Side-chain edits in a minibinder against an HhH-GPD domain-containing protein

The target was an HhH-GPD domain-containing protein from Pseudomonadota.

Target sequence: MVSLCMRLSTGRVARFRLRLLGRHAISKRQFPWRQSEASNYVRIVVELLLQRTRAETVAAFCPSFLTRFPDWWALALADPSELEVVLKPIGLWRRRALAMTLLAQYVVRRGGQWPDNRPQLEALPAVGQYVANSVLLFIHGRREPLLDASMARLLRRYFGLSPIKADIRHDKVLHSTAYLVLAKQNPIEINWAMLDLAAAICRPRMPRCRECPLRRACCFYRNRDSSEGLVMQDEPYVPSKR

Starting binder sequence: MAELLRQEEALWQEFYRVIRERVSPGTSPEGRARLQAELERLKDELGRIYNAKAAVRRRDAALGRPPADR

Here is the predicted structure of the unmutated complex.
Amino acid sequence: MVSLCMRLSTGRVARFRLRLLGRHAISKRQFPWRQSEASNYVRIVVELLLQRTRAETVAAFCPSFLTRFPDWWALALADPSELEVVLKPIGLWRRRALAMTLLAQYVVRRGGQWPDNRPQLEALPAVGQYVANSVLLFIHGRREPLLDASMARLLRRYFGLSPIKADIRHDKVLHSTAYLVLAKQNPIEINWAMLDLAAAICRPRMPRCRECPLRRACCFYRNRDSSEGLVMQDEPYVPSKR
Amino acid sequence: MAELLRQEEALWQEFYRVIRERVSPGTSPEGRARLQAELERLKDELGRIYNAKAAVRRRDAALGRPPADR
């Protein structure tokens, strides 16, 4: 039986990164917020929009939103009734719209500066663990995982990790695994590569394991032909794949 | 509008103070919980001020007055 230390060895993690990035170099999802010229505002505000909305819907919505609210200063001055109308197509907007404007006002009043630590970030309006990680990653250059249900599924399947019931936020082994994967350069690219692979190949149902560049060392794939094969749980609803 | 801006400034200064105190090493777990509740109250008050400011701006626009904060 392979121990957790053997599953997370330096060699296994390095091989995971190499094969992941090799595929990503030739097969990337294209979103406005991933363009090299996209500002940190665009990258963070999109994460706020993605919380309840699919990435494709946000991508279609994004140009009109950014025309009206091109930066934090424009968003901080937004008329509440106009913002409600603009956000209506993506649903569940009323409380989140107010939180978004208060966040923008915070950022503007701080001259565009963000806290550099998780406790202060998570105290801000609209900012939970995922958005706090996004700020640390995109703004402060920290190696933070964009760990959602889709990335959790990929890491658990590949490394053979037992799922901790319910809350991804409290799964210490999963988080440690994600940080090990990000230990090398290019944390933004590695994050996006994992999200794209989970979206296109390592899907919740009927994963496309034959097309997966990770299949030869993947615990899930190697175990799927056993007579006792593990049944992967359906993932809870996750509104967006970033 | 002048009074709303004064109230807003006071609320933001309190918000910054509470955030700093909440993360201070000397703050007990009970203190952090109390400060978290204070942050939620401050967010509600700032939201009320934000809506009130928007209402004043809409009234001023309808009367043809230049916006004070643009």

All structures and outcomes described here were computed, and none has been confirmed by experiment.

The first design carried K43R, in the binder's second helix, and was predicted to be damaging. Arginine kept the positive charge of lysine on a larger end group. Neither version could be placed reliably on the target, so contacts offered no explanation, and the starting sequence remained the baseline.

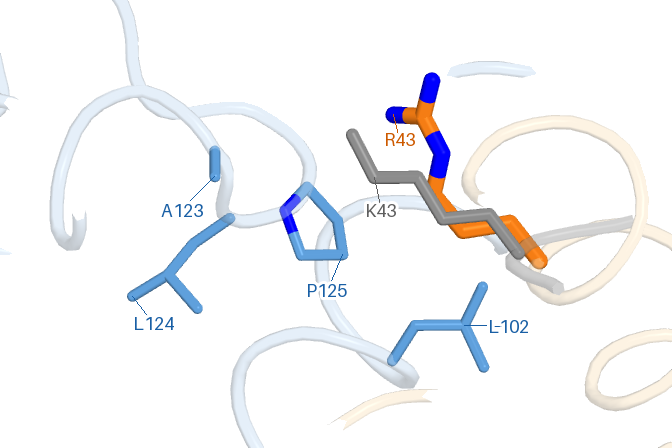
K43R is shown beside target Leu102, Ala123, Leu124 and Pro125, with the old side chain gray, the new one orange and target residues blue. Throughout, dashed lines are the polar contacts of just the one model drawn; the text counts only contacts that most of the models share.

L39Y, a turn earlier in the same helix, was also predicted to be damaging. A bulkier, more polar side chain replaced leucine, but the binder's position stayed uncertain and the cause could not be traced.

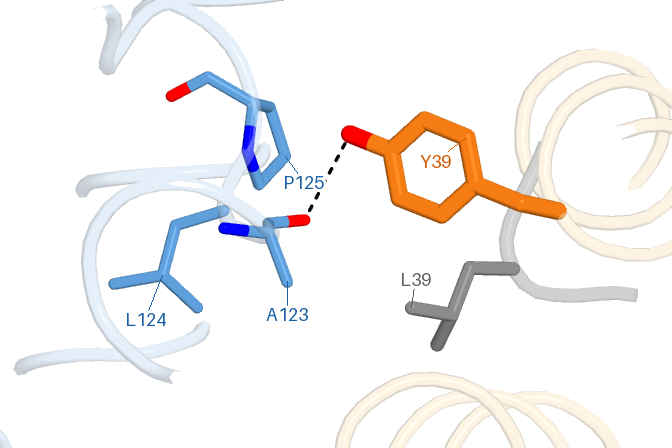
L39Y is shown with target Ala123, Leu124 and Pro125.

In the first helix, Y16E was predicted to be advantageous and became the baseline. The binder now took a defined position, with Glu16 just reaching target Tyr106, Arg109 and Arg110. A negative charge plausibly suited the neighboring arginines better than tyrosine had, although the contact was light.

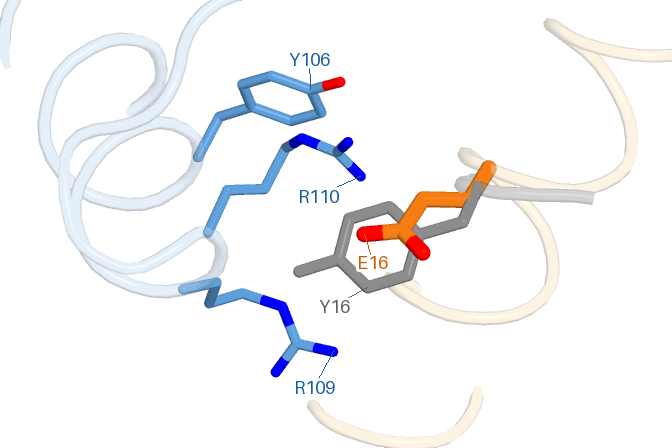
Y16E is shown with target Tyr106, Arg109 and Arg110.

Adding E40N in the second helix was predicted to be advantageous, and this edit was kept too. Neither Glu40 nor Asn40 made a lasting contact with the target, but binder Tyr50 gained packing against target Leu98. Any benefit was probably indirect.

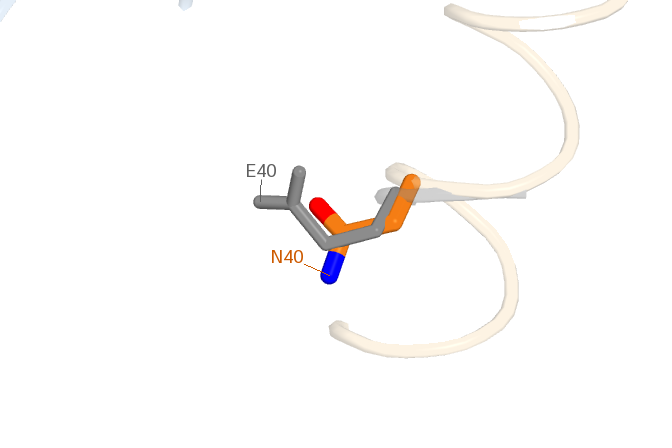
E40N is shown with no target residue near enough to draw.

The prediction for W12L, in the first helix, was severely damaging. Binder Trp12 had lain against Leu102, Gln105, Tyr106 and Arg109 along a target helix, whereas the leucine design had no dependable placement. Leucine was probably too small to cover the surface spanned by the indole ring.

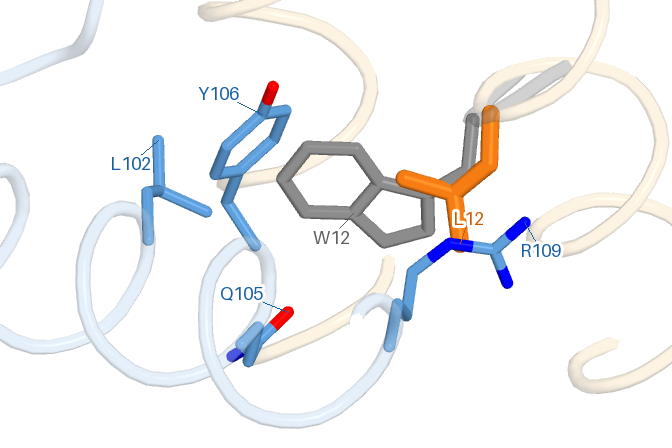
W12L is overlaid on the earlier pose beside target Leu102, Gln105, Tyr106 and Arg109.

F15R, a turn further along, was predicted to be damaging. Binder Phe15 had packed against target Tyr106 and Leu124. With arginine, the binder sat differently, and Arg15 touched target Leu77 while hydrogen bonding to the backbone of Ala76 and Ala78. These polar contacts apparently did not repay the loss of aromatic packing.

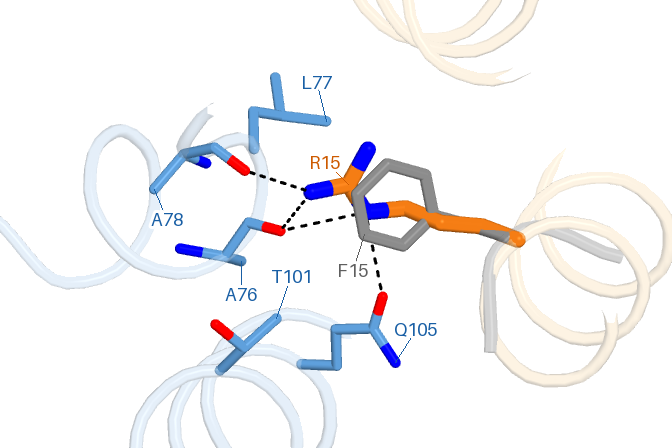
F15R is shown near target Ala76, Leu77 and Ala78, with the old binder overlaid on the new pose.

Reversing a charge in the second helix with K43D was predicted to be strongly damaging. Binder Lys43 had rested on target Pro125 and hydrogen bonded to the backbone of Ala123, but with aspartate no clear arrangement emerged. A short, acidic side chain could presumably supply neither lysine's hydrogen bond nor its nonpolar reach.

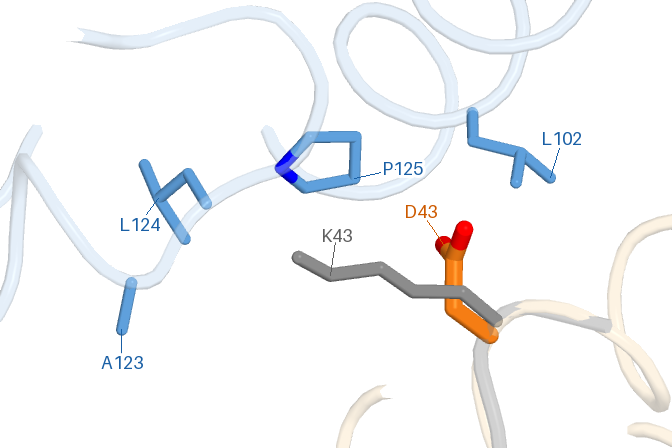
K43D is overlaid on the earlier pose beside target Leu102, Ala123, Leu124 and Pro125.

A heavily damaging effect was predicted for L46Y, also in the second helix. Binder Leu46 had made a hydrophobic contact with target Leu102, and tyrosine left the complex poorly defined. The space may have been too tight for the ring or too nonpolar for its hydroxyl.

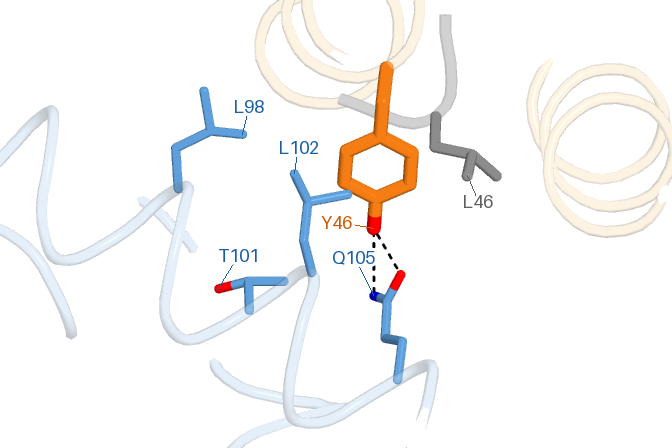
L46Y is shown with target Leu98, Thr101, Leu102 and Gln105.

The design with F15L was predicted to be severely damaging. Although leucine preserved hydrophobic character, the binder had no settled position once its phenyl ring was removed from target Tyr106 and Leu124. Together with F15R, this suggested that the ring's size and flat shape mattered.

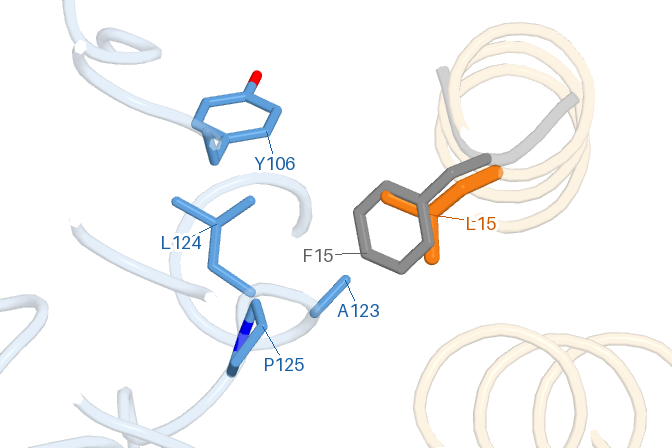
F15L is shown with target Tyr106, Ala123, Leu124 and Pro125.

W12M was likewise predicted to be highly damaging. The tryptophan's packing from target Leu102 to Arg109 gave way to an uncertain placement. Flexible methionine, like branched leucine, seemed unable to stand in for a broad, rigid aromatic surface.

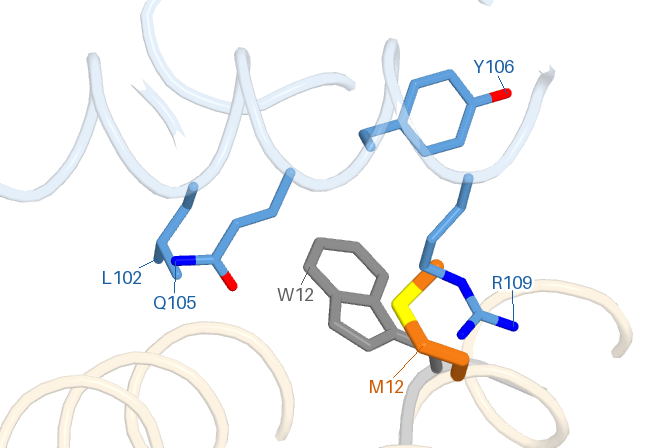
W12M is overlaid on the earlier pose beside target Leu102, Gln105, Tyr106 and Arg109.

Enlarging binder Leu39 through L39W was predicted to be very damaging. Leucine had only grazed target Ala123, yet the tryptophan design could not be positioned reliably. As tyrosine had also fared worse here, the light contact probably did not mean there was room for a large ring.

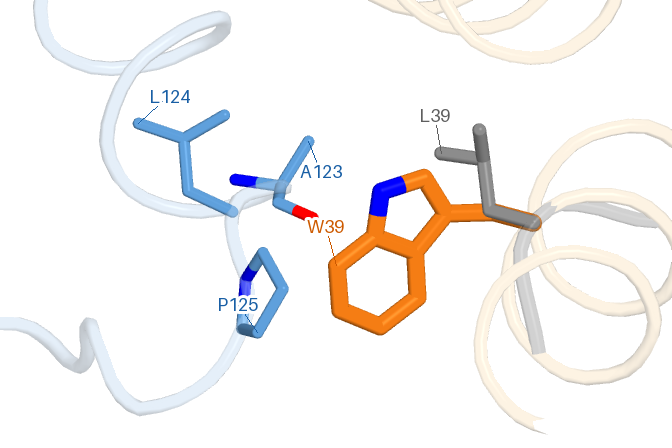
L39W is overlaid on the earlier pose beside target Ala123, Leu124 and Pro125.

For V23N, in the first helix, the predicted effect was strongly damaging. Binder Val23 had nestled against target Pro119 and Gln120, and asparagine left the binding arrangement unresolved. A polar amide was likely a poor substitute for that compact nonpolar contact.

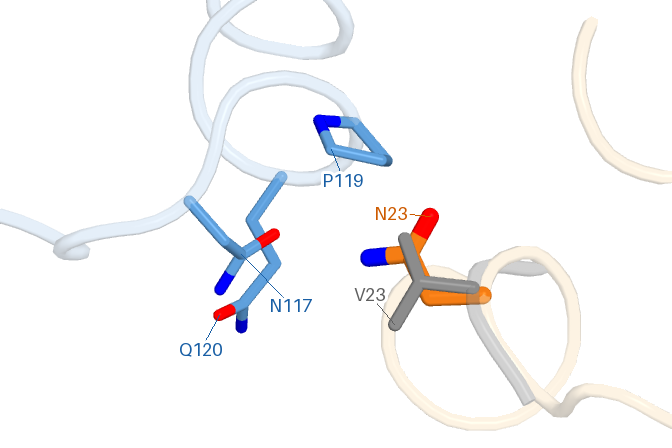
V23N is overlaid on the earlier pose beside target Asn117, Pro119 and Gln120.

V23L was predicted to be severely damaging as well. Leucine was nonpolar and only a carbon larger, but the binder again lost its defined seat against target Pro119 and Gln120. The site appeared to depend on valine's size and branching as well as its hydrophobicity.

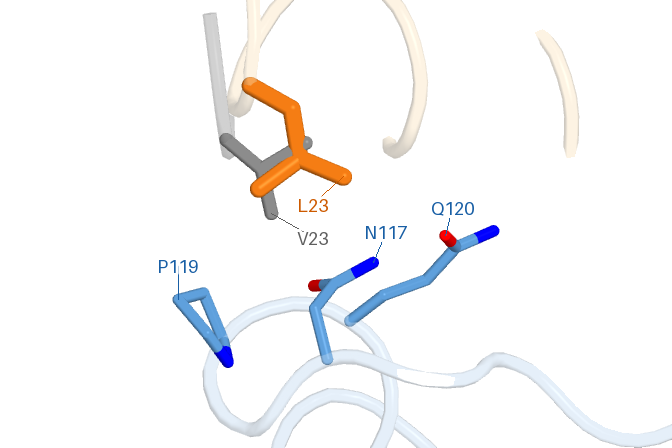
V23L is shown with target Asn117, Pro119 and Gln120.

An aromatic edit at the same position, V23Y, was predicted to be damaging. The binder shifted, bringing Tyr23 against target Pro80, Glu84, Ala97 and Leu98, with a hydrogen bond to Glu84. Meanwhile, binder Ile19 left target Gln120 and Ala123, and binder Lys43 left target Pro125. The ring seemingly could not fit valine's site and found another at the expense of existing packing.

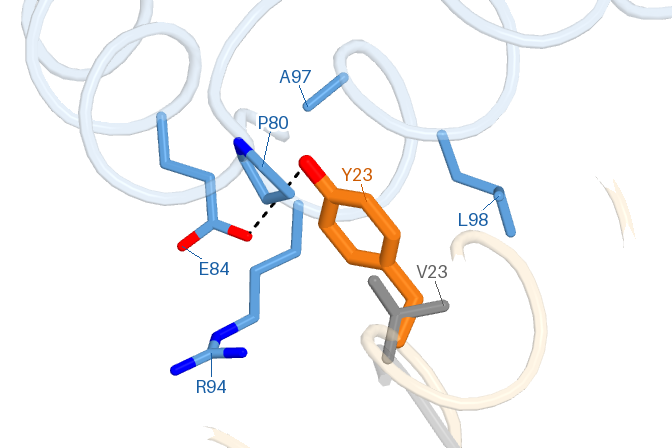
V23Y is shown near target Pro80, Glu84, Ala97 and Leu98, with the old binder overlaid on the new pose.

K43F was predicted to be strongly advantageous and joined Y16E and E40N in the baseline. Binder Phe43 gave up lysine's hydrogen bond to target Ala123, kept the contact with Pro125 and extended to Ala99 and Leu102. This nonpolar patch probably suited a phenyl ring better than charged lysine, arginine or aspartate. Elsewhere, binder Gln36 gained a hydrogen bond to the target's Ala123 backbone, and binder Phe15 reached target Pro125. Binder Ile19 exchanged target Ala123 for Tyr106, while binder Arg70 lost contact with target Leu77.

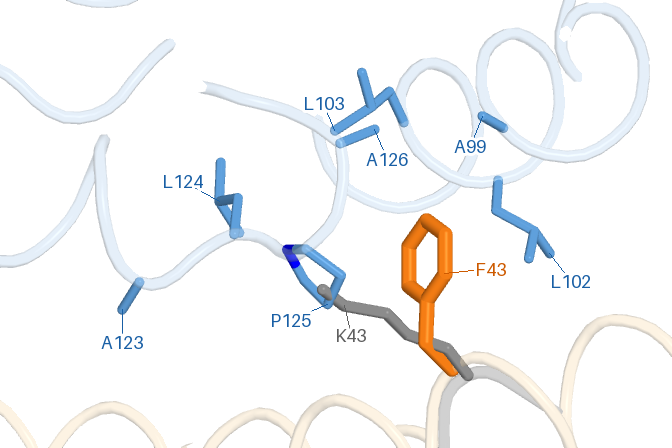
K43F is shown with target Ala99, Leu102, Ala123 and Pro125.

On this baseline, G47F was predicted to be damaging. Binder Gly47, a turn beyond Phe43, had scarcely met target Leu98 and Leu102, while phenylalanine packed against both and against Arg95 and Ala99. The added contacts did not explain the outcome, though glycine may have allowed the helices a closer fit.

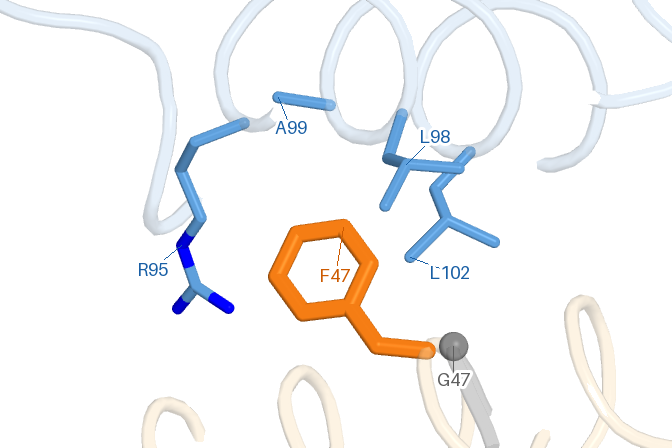
G47F is shown with target Arg95, Leu98, Ala99 and Leu102.

Y50R, further along the second helix, also had a damaging predicted effect. Binder Tyr50 had packed against target Ala78, Pro80, Leu98 and Thr101 and hydrogen bonded to the Ala78 backbone. Arginine kept that bond, added one to the target's Ala76 backbone and lay against Leu77, Pro80, Leu98 and Gln105. However, packing on target Ala78 and Thr101 disappeared, as did the contact between binder Ala54 and target Pro80. The ring's fit was probably worth more than the extra hydrogen bond.

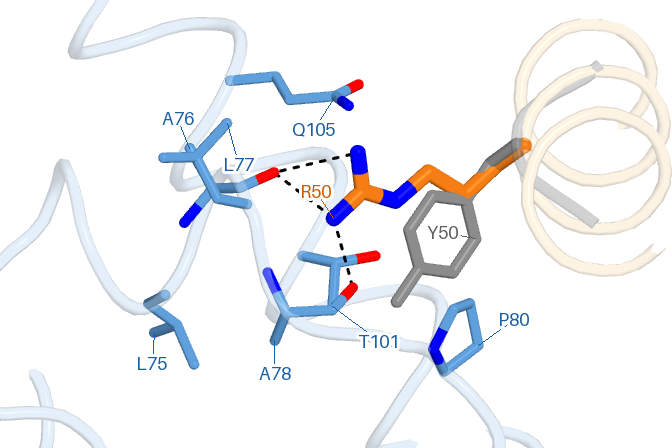
Y50R is shown with target Ala76, Leu77, Ala78, Pro80, Thr101 and Gln105.

The best design overall combined Y16E, E40N and K43F. Together these edits were predicted to be highly advantageous over the start, and the interface was modelled with confidence.

Final binder sequence: MAELLRQEEALWQEFERVIRERVSPGTSPEGRARLQAELNRLFDELGRIYNAKAAVRRRDAALGRPPADR

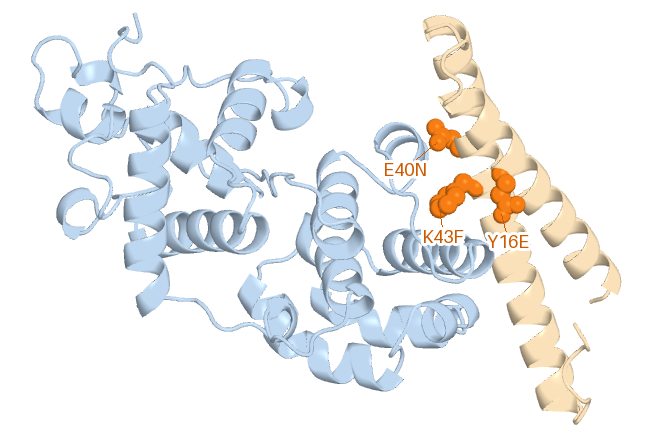
The final complex is shown with the target pale blue, the binder pale orange and the side chains changed by Y16E, E40N and K43F as orange spheres.

Against this target, the predictions favored an interface built on aromatic residues from both binder helices. Trp12 covered the target helix from Leu102 to Arg109, Phe15 met target Tyr106, Leu124 and Pro125, Phe43 occupied the patch at target Ala99, Leu102 and Pro125, and Tyr50 combined packing near target Pro80 with a backbone hydrogen bond. Around these rings, the preferred binder residues were smaller: valine at 23, leucine at 39 and 46, and glycine at 47.

Complementary charges completed the favored design. Binder Glu9 and Glu16 formed salt bridges with target Arg109, and binder Arg58 paired with target Asp79, although of these positions only 16 was varied. Asparagine was preferred to glutamate at binder position 40 despite making no steady contact. The predictions argued against replacing the binder's rings at 12, 15 and 50, placing a charge at 43, altering Val23, or adding bulky rings at 39, 46 and 47, even where a substitute made new contacts.